# Fitting an antibody to a cold-shock domain protein

Our target is a protein from Actinomycetota that contains a cold-shock domain. The site lies mostly on its strands, where a patch rich in alanine and glycine sits beside several charged side chains.

Here is the target: MGPGRTSRRSGAVAAFDDGSGLGEVVDEAGDRWPFHCTAVADGSRTIAAGTAVAFTLVPGRAGRWEAADLRPA

And here is our starting antibody Fv: VH: EVQLVESGGALVQPGRSLRLSCAASGFTLSSYFMHWVRQAPGKGLEWVSGIFGNGNVTGYADSVKGRFTISRDNAKNSLYLQVNSLRAEDTALYYCVKGNPVKTDSGFIQDIMEYWGQGTLVTVSS VL: DIVMTQFPLSLPVTPGEPASISCRSSQSLLSIIGFNYLDWYLQKPGQSPQLLIYLASNRASGVPDRFSGSGSGTDFTLKISRVEAEDVGVYYCMQYSKWYTFGQGTRLEIK

Predicted complex (target, then binder):
Amino acid sequence: MGPGRTSRRSGAVAAFDDGSGLGEVVDEAGDRWPFHCTAVADGSRTIAAGTAVAFTLVPGRAGRWEAADLRPA
Amino acid sequence: EVQLVESGGALVQPGRSLRLSCAASGFTLSSYFMHWVRQAPGKGLEWVSGIFGNGNVTGYADSVKGRFTISRDNAKNSLYLQVNSLRAEDTALYYCVKGNPVKTDSGFIQDIMEYWGQGTLVTVSS
Amino acid sequence: DIVMTQFPLSLPVTPGEPASISCRSSQSLLSIIGFNYLDWYLQKPGQSPQLLIYLASNRASGVPDRFSGSGSGTDFTLKISRVEAEDVGVYYCMQYSKWYTFGQGTRLEIK
Repeated sequence: MGPGRTSRRSGAVAAFDDGSGLGEVVDEAGDRWPFHCTAVADGSRTIAAGTAVAFTLVPGRAGRWEAADLRPA
Repeated sequence: EVQLVESGGALVQPGRSLRLSCAASGFTLSSYFMHWVRQAPGKGLEWVSGIFGNGNVTGYADSVKGRFTISRDNAKNSLYLQVNSLRAEDTALYYCVKGNPVKTDSGFIQDIMEYWGQGTLVTVSS
Repeated sequence: DIVMTQFPLSLPVTPGEPASISCRSSQSLLSIIGFNYLDWYLQKPGQSPQLLIYLASNRASGVPDRFSGSGSGTDFTLKISRVEAEDVGVYYCMQYSKWYTFGQGTRLEIK
């Protein structure tokens, strides 16, 4: 982790699908960010909708940002 | 059963403040996305504010940002909206709204605004 | 900010005939995961709003199959295949791609 990296954001899991492993978080600005279940920091690959999280943004597929390092807050 | 009972609406002069309350029953309020949505008399719906997660994320419409504050009290299972510096355009019926996760036909789970209270009326008039 | 525009604003309908309501957003509501963040609500006279359609095309629980939603990106449509008297009210679309914004509403009336 180096200087100038994306700061951690507060958010809430707005949606998550165990089958596809895809989810979304809503952040404090009302933006929605996709995440893959592998971004869940405890390695469980699952997280309930409604969970308060802290996360960072990283470059994702197709040139879109995605949420990474999701930790329950 | 889910119940949402709003209170605290009143007739007030511009510049005054009110605290709107929503008493929830039939569910644990802190487990769900919760919202305030308002409707001016004879007009359409306007989302005002939401509280998400354990309260770590709150959102506001631009029209109320800086004047309104959403909060909740888990011990009382209640949602609040502190409405400050009221203006004539804030005159509306204010609904408390509960989010609910639902499953699409494809199995995707998405939170939606499913349960609405009956509203509490705020009238701002000089 | 995302602006939601509905048309028509007033829709008189003969019972038994179809109805169609349009909603346009100023920005695409299509998520990278393939869902459109667009819901439809009905507010019947004297009642609180009720959800009809979520994610553009999914009927909410208990909603009759004569209601259907379609569209993607910026253009969305709610259709009622055969209007009944109980369908009278104001229909709202709502985006939730960034916070929440309702359209101005479409009043459906029996003529």

Binder residues carry H: for the heavy chain or L: for the light chain, and target residues have no prefix. Numbering runs sequentially along each chain. All structures and binding effects here are computed, and only experiments could confirm them.

## Step 1: H:Gly53 to Lys, L:Tyr100 to Trp

We begin with H:Gly53 in CDR-H2, which brushes Ala12, Gly50 and Ala52, and L:Tyr100 in CDR-L3, which grazes Arg32. Lysine and tryptophan here may leave the binder about as potent as the starting design.

The lysine rests against Ala49 and hydrogen-bonds to its backbone, while the tryptophan still only grazes Arg32. Nearby, H:Phe52 gains packing that H:Phe33 loses, so gains and losses may cancel. We keep the starting design.

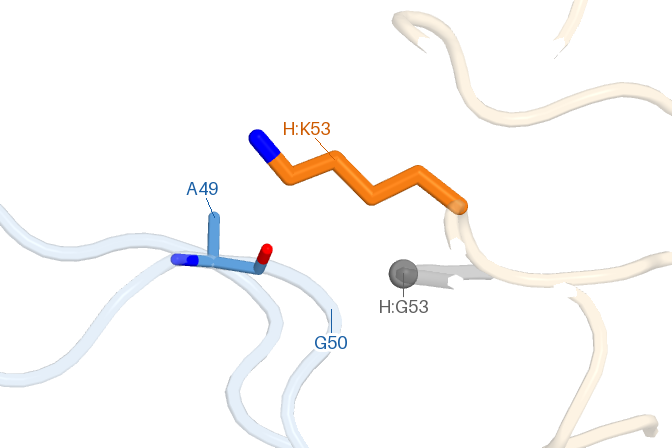
H:Gly53 to Lys near Ala49 and Gly50, with the old binder laid onto the new pose, the old side chain gray, the new one orange and target residues blue. These views use one predicted model apiece and draw its polar contacts as dashes; a bond that most other predictions lack is treated as absent in the text.

## Step 2: H:Asn56 to Asp, H:Asp111 to Glu

H:Asn56 hydrogen-bonds to the Gly11 backbone and touches Ala52, while H:Asp111 in CDR-H3 pairs backbone to backbone with Ala14. With aspartate and glutamate in their places, the predicted association deteriorates sharply.

No reliable pose emerges. Aspartate cannot donate a side-chain hydrogen bond as asparagine can, which may matter, but either mutation could be responsible.

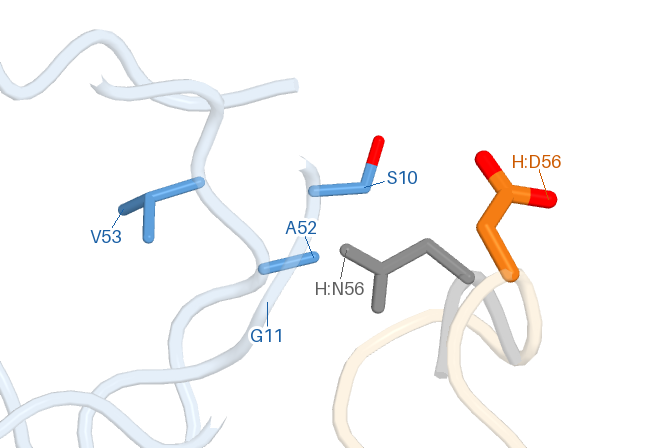
H:Asn56 to Asp beside Gly11 and Ala52.

## Step 3: L:Tyr37 to Phe

In CDR-L1, L:Tyr37 lies against Glu24 and Arg32 and hydrogen-bonds to Glu24. Our model estimates that changing it to phenylalanine diminishes binding.

The new contacts are uncertain. But phenylalanine keeps the ring and drops only the hydroxyl, so the bond to Glu24 is the likely loss.

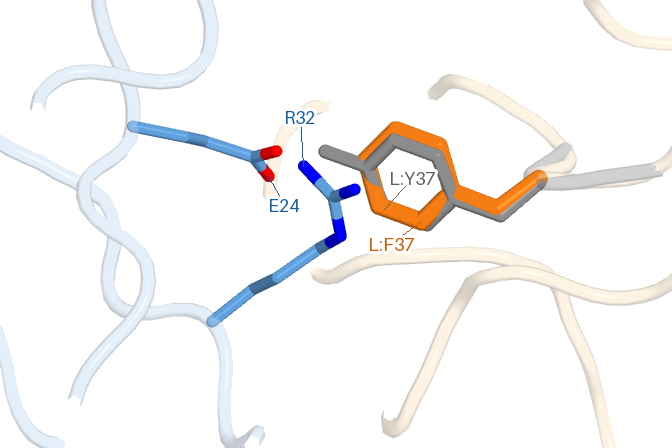
L:Tyr37 to Phe near Glu24 and Arg32, with the variant laid onto the earlier pose.

## Step 4: H:Ile109 to Val, L:Tyr37 to Ser

Now valine shortens H:Ile109, whose backbone bonds to that of Phe16, and serine replaces the tyrosine facing Glu24 and Arg32. Of this variant and the best design so far, the better predicted binder is the latter.

We have no dependable structure. Serine has a hydroxyl but probably cannot reach Glu24, and the valine's share is unknown.

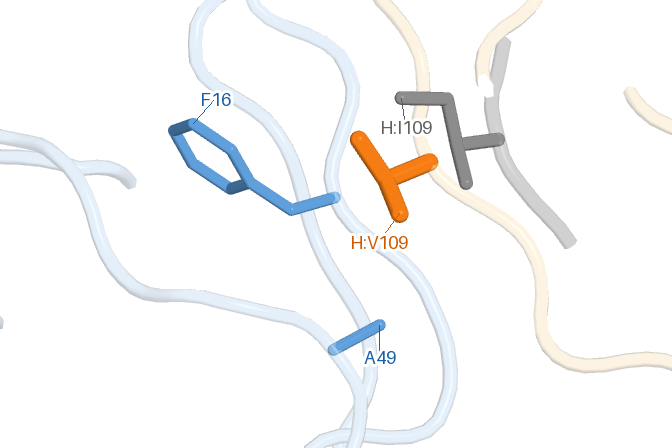
H:Ile109 to Val near Phe16 and Ala49.

## Step 5: L:Tyr37 to Phe, L:Lys98 to Ser

Here phenylalanine removes the hydroxyl that bonds to Glu24, and serine replaces L:Lys98, which forms a salt bridge with Asp31. The predicted consequence is greatly weakened binding.

The pose is unresolved, but the drop exceeds that for phenylalanine alone. That suggests the lysine's charge pairing makes its own contribution.

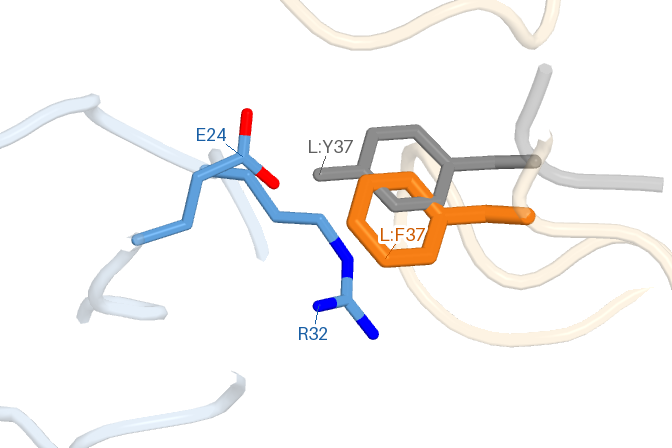
L:Tyr37 to Phe beside Glu24 and Arg32.

## Step 6: H:Asn54 to Ser, L:Ser31 to Asp, L:Ser97 to Asn

H:Asn54 sits against Ala52, L:Ser31 skims Glu24, and L:Ser97 skims Gly30 and Arg32. So here's the deal with this triple variant: it is predicted to bind much worse.

Aspartate near Glu24 could bring like charges together, although without a trustworthy pose we cannot single it out.

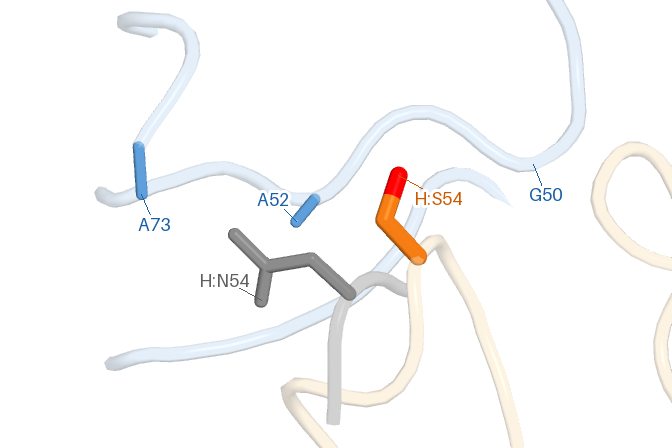
H:Asn54 to Ser near Gly50, Ala52 and Ala73.

## Step 7: H:Gly53 to Asp, L:Ile32 to Leu

H:Gly53 lies close to Ala12, Gly50 and Ala52, and L:Ile32 leans on Pro34 and Arg64. Aspartate and leucine may, by our prediction, render the binder far less potent than the best design so far.

The variant cannot be placed with confidence. A carboxylate may be costly against that largely nonpolar patch, though leucine's different branching could also contribute.

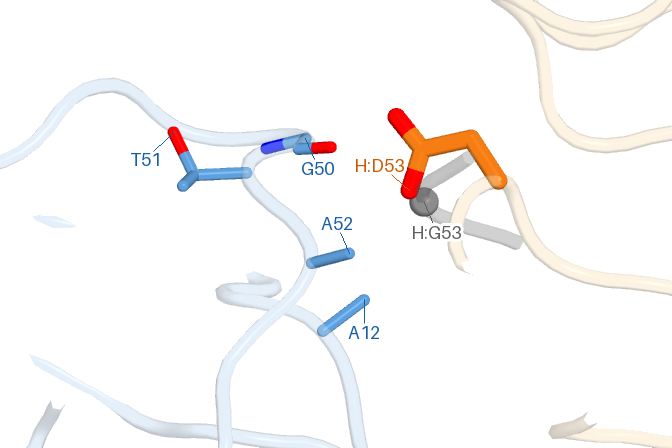
H:Gly53 to Asp among Ala12, Gly50, Thr51 and Ala52.

## Step 8: H:Gly107 to Asn

H:Gly107 in CDR-H3 makes only glancing contact with Asp17. With asparagine there, the modelled association seems to deteriorate.

There are no reliable new contacts to explain this. Perhaps the loop needs a backbone shape that glycine adopts more easily.

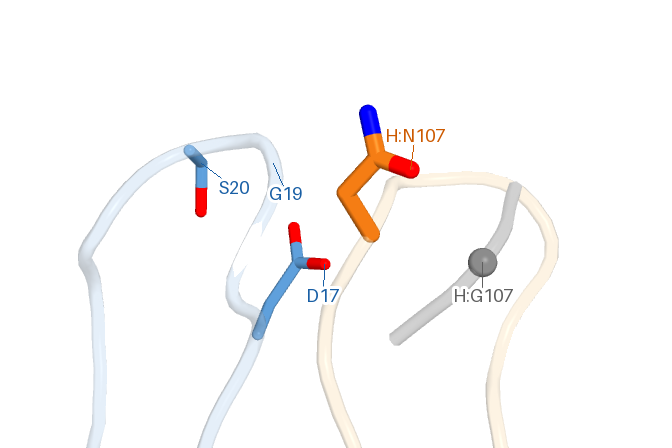
H:Gly107 to Asn near Asp17, Gly19 and Ser20, with the variant laid onto the earlier pose.

## Step 9: H:Phe33 to Met

H:Phe33 in CDR-H1 covers Ala12, Ala14, Val26 and Gly50. Our model estimates that methionine here reduces binding.

Its placement is uncertain, but such small target residues offer a shallow surface, which a flat, rigid ring probably covers better than a flexible chain.

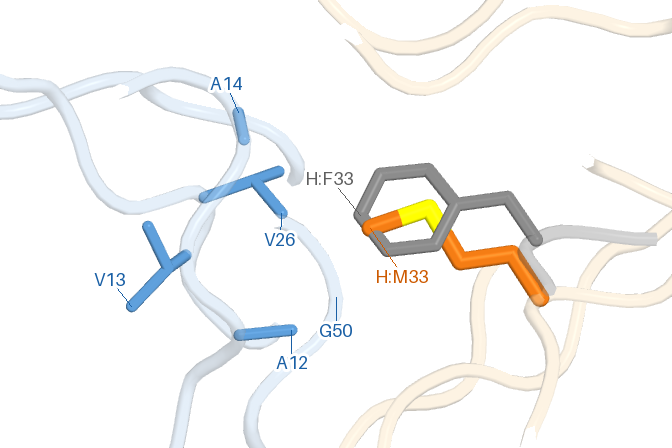
H:Phe33 to Met over Ala12, Ala14, Val26 and Gly50.

## Step 10: H:Phe108 to Tyr, H:Gln110 to Leu, L:Ile32 to Gly

H:Phe108 contacts Ala15 and Asp17, H:Gln110 brushes Ala14, Ala15 and Arg32, and L:Ile32 meets Pro34 and Arg64. Of the starting design and this variant, the better predicted binder is the variant.

The tyrosine stays on Ala15, the leucine grazes both alanines, and the glycine only skims Glu24 and Arg64. Some packing disappears elsewhere too, so the contacts do not explain the gain. Leucine may suit the alanines better than polar glutamine does. We carry all three mutations forward.

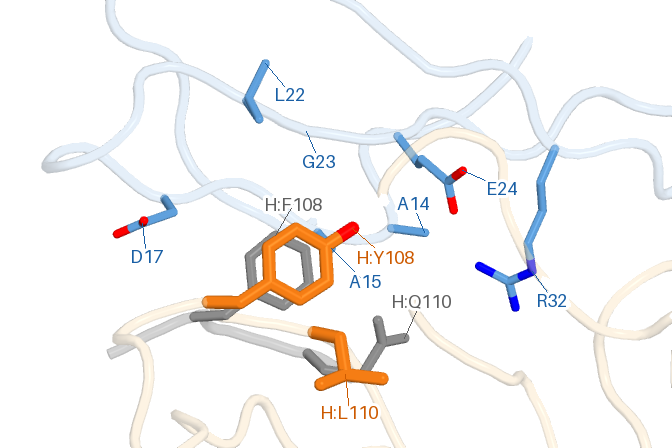
H:Phe108 to Tyr and H:Gln110 to Leu around Ala14, Ala15, Asp17 and Arg32.

## Step 11: H:Gly53 to Arg, H:Ser106 to Tyr, L:Ser31 to Ile

These small residues all touch lightly: H:Gly53 at Ala12, Gly50 and Ala52, H:Ser106 at Asp17, and L:Ser31 at Glu24. The computed consequence of enlarging them is weakened binding.

Arginine now presses on Ala49 and isoleucine on Arg32, while tyrosine grazes Ser20 and Leu22. But the pose shifts, and L:Trp99 loses its packing against Glu28. The added bulk may disturb the overall fit.

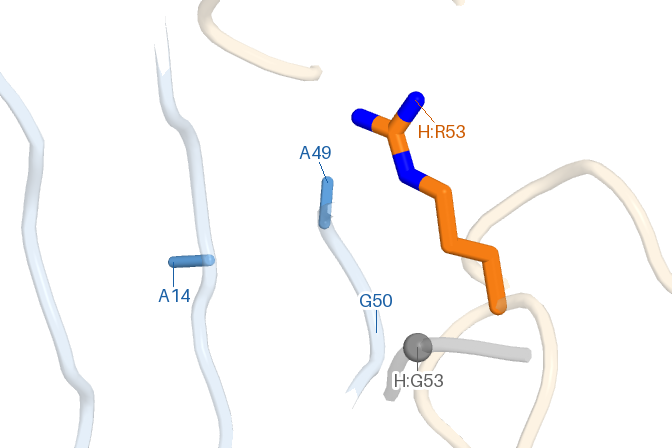
H:Gly53 to Arg near Ala14, Ala49 and Gly50, with the old binder laid onto the new pose.

## Step 12: H:Gly99 to Ser, H:Ile109 to Trp

H:Gly99 has no lasting target contact, while H:Ile109 makes the backbone bond to Phe16. Here's the deal with serine and tryptophan: we expect much worse binding.

No clear pose results. Tryptophan might crowd the backbone pairing, or serine might reshape the base of CDR-H3.

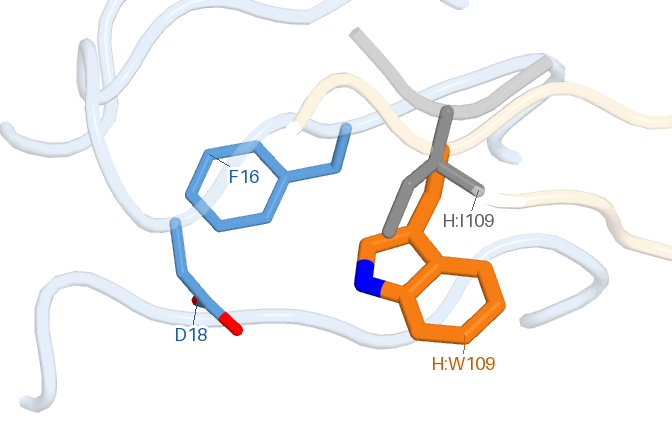
H:Ile109 to Trp near Phe16 and Asp18.

## Step 13: H:Gly53 to Asp, H:Ser106 to Gln, H:Ile109 to Leu

This step changes the glycine beside Ala12, Gly50 and Ala52, the serine beside Asp17, and the isoleucine paired with Phe16. Together the mutations are predicted to make the binder far less potent than the best design so far.

The geometry is uncertain. Aspartate at H:53 has now appeared in two large losses, which is suggestive, but it had company both times.

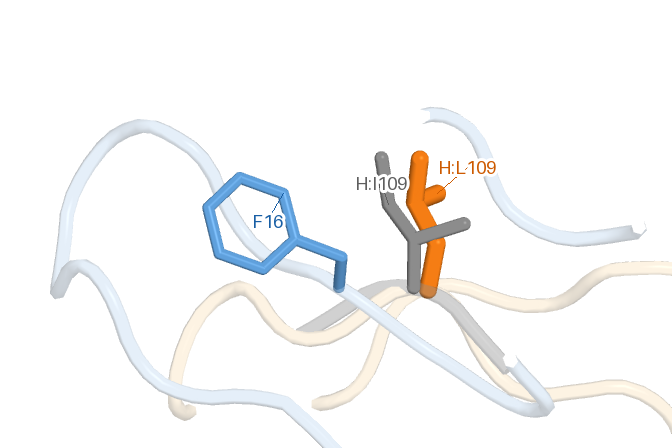
H:Ile109 to Leu beside Phe16.

## Step 14: H:Gly53 to Ser, H:Tyr108 to His, L:Tyr37 to Lys

H:Gly53 borders the Ala12 patch, H:Tyr108 rests on Ala15, and L:Tyr37 bonds to Glu24 while lying against Arg32. With these three replaced, the computed association seems to deteriorate badly.

We lack a convincing pose. Lysine could in principle pair with Glu24, but it sacrifices the ring and brings positive charge near Arg32. The other mutations may share the blame.

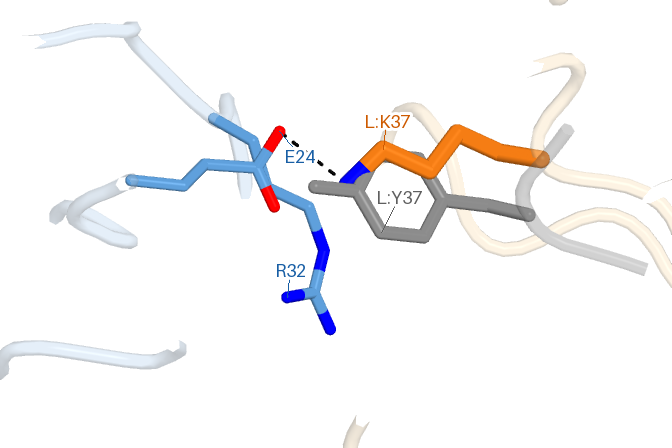
L:Tyr37 to Lys near Glu24 and Arg32.

## Step 15: H:Phe33 to Trp

In the best design so far, H:Phe33 lies over Ala12, Ala14 and Val26. Our model estimates that tryptophan here boosts binding.

The larger ring sits on Ala14 and Val26. Elsewhere, H:Tyr108 gains contact with Phe16 and Leu22, and H:Leu110 settles against Ala15, though L:Trp99 loses a backbone bond to Gly30. Given the methionine result, this patch seems to favor a broad aromatic face, which may also help seat CDR-H3. We keep the tryptophan.

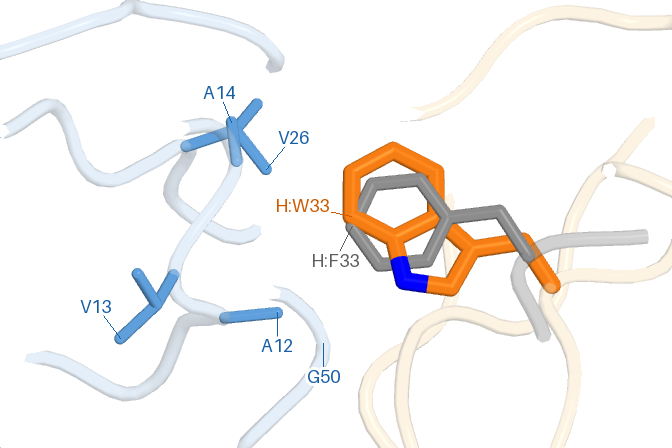
H:Phe33 to Trp over Ala12, Ala14 and Val26.

## Step 16: H:Phe52 to Tyr, L:Ser97 to Gln

H:Phe52 just reaches Ala12, and L:Ser97 just reaches Gly30 and Arg32. Of this variant and the best design so far, neither is the clearly better predicted binder.

Tyrosine and glutamine make the same faint contacts, so their polar groups apparently find no new partner. We leave both behind.

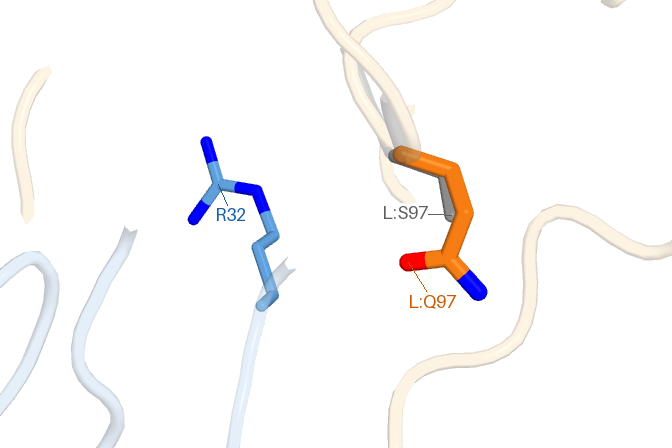
L:Ser97 to Gln beside Arg32.

## Step 17: H:Pro101 to Phe, H:Asp105 to Lys

Neither H:Pro101 nor H:Asp105, both in CDR-H3, touches the target consistently. The predicted consequence of phenylalanine and lysine is strengthened binding.

The phenylalanine lies against Ala49 and Gly50, H:Trp33 picks up Ala12, and H:Asp111 recovers its backbone bond to Ala14. The lysine makes no steady contact, though its charge may suit this acidic site. The new packing is a plausible cause, but we cannot separate the two mutations, and we keep both.

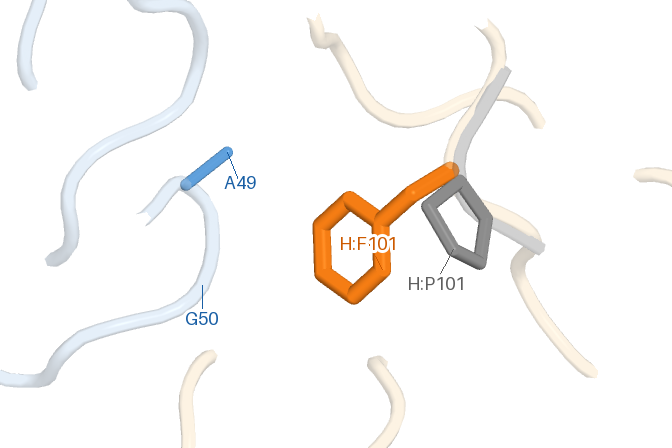
H:Pro101 to Phe beside Ala49 and Gly50.

## What this target wants

The best design overall combines the mutations of steps 10, 15 and 17. It has a confidently modelled interface and is predicted to bind far better than the start.

Here is its sequence: VH: EVQLVESGGALVQPGRSLRLSCAASGFTLSSYWMHWVRQAPGKGLEWVSGIFGNGNVTGYADSVKGRFTISRDNAKNSLYLQVNSLRAEDTALYYCVKGNFVKTKSGYILDIMEYWGQGTLVTVSS VL: DIVMTQFPLSLPVTPGEPASISCRSSQSLLSGIGFNYLDWYLQKPGQSPQLLIYLASNRASGVPDRFSGSGSGTDFTLKISRVEAEDVGVYYCMQYSKWYTFGQGTRLEIK

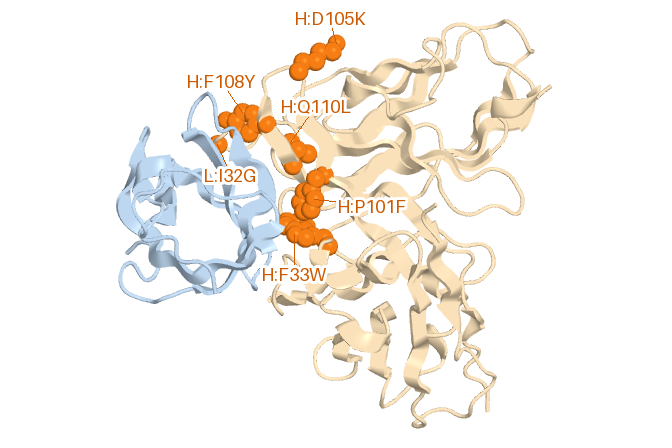
The whole final complex, with the target pale blue, the binder pale orange and side chains that differ from the start as orange spheres.

The predictions favor aromatic cover for the target's small nonpolar residues. The clearest case is tryptophan at H:33, over Ala12, Ala14 and Val26. H:Phe101 on Ala49 and Gly50, H:Tyr108 around Ala15 and Leu22, and the aliphatic H:Leu110 on Ala15 extend that cover, though each arrived with other mutations.

They also favor specific polar partners: tyrosine at L:37, with its hydroxyl on Glu24, and lysine at L:98, opposite Asp31. H:Ile109 and H:Asp111 supply backbone bonds to Phe16 and Ala14, while L:Trp99 covers Glu28 through Gly30.

They argue against methionine at H:33, asparagine at H:107 and replacing L:Tyr37. More tentatively, since these mutations never came alone, they discourage swapping H:Ile109 or placing acidic side chains at H:53, H:56 and L:31.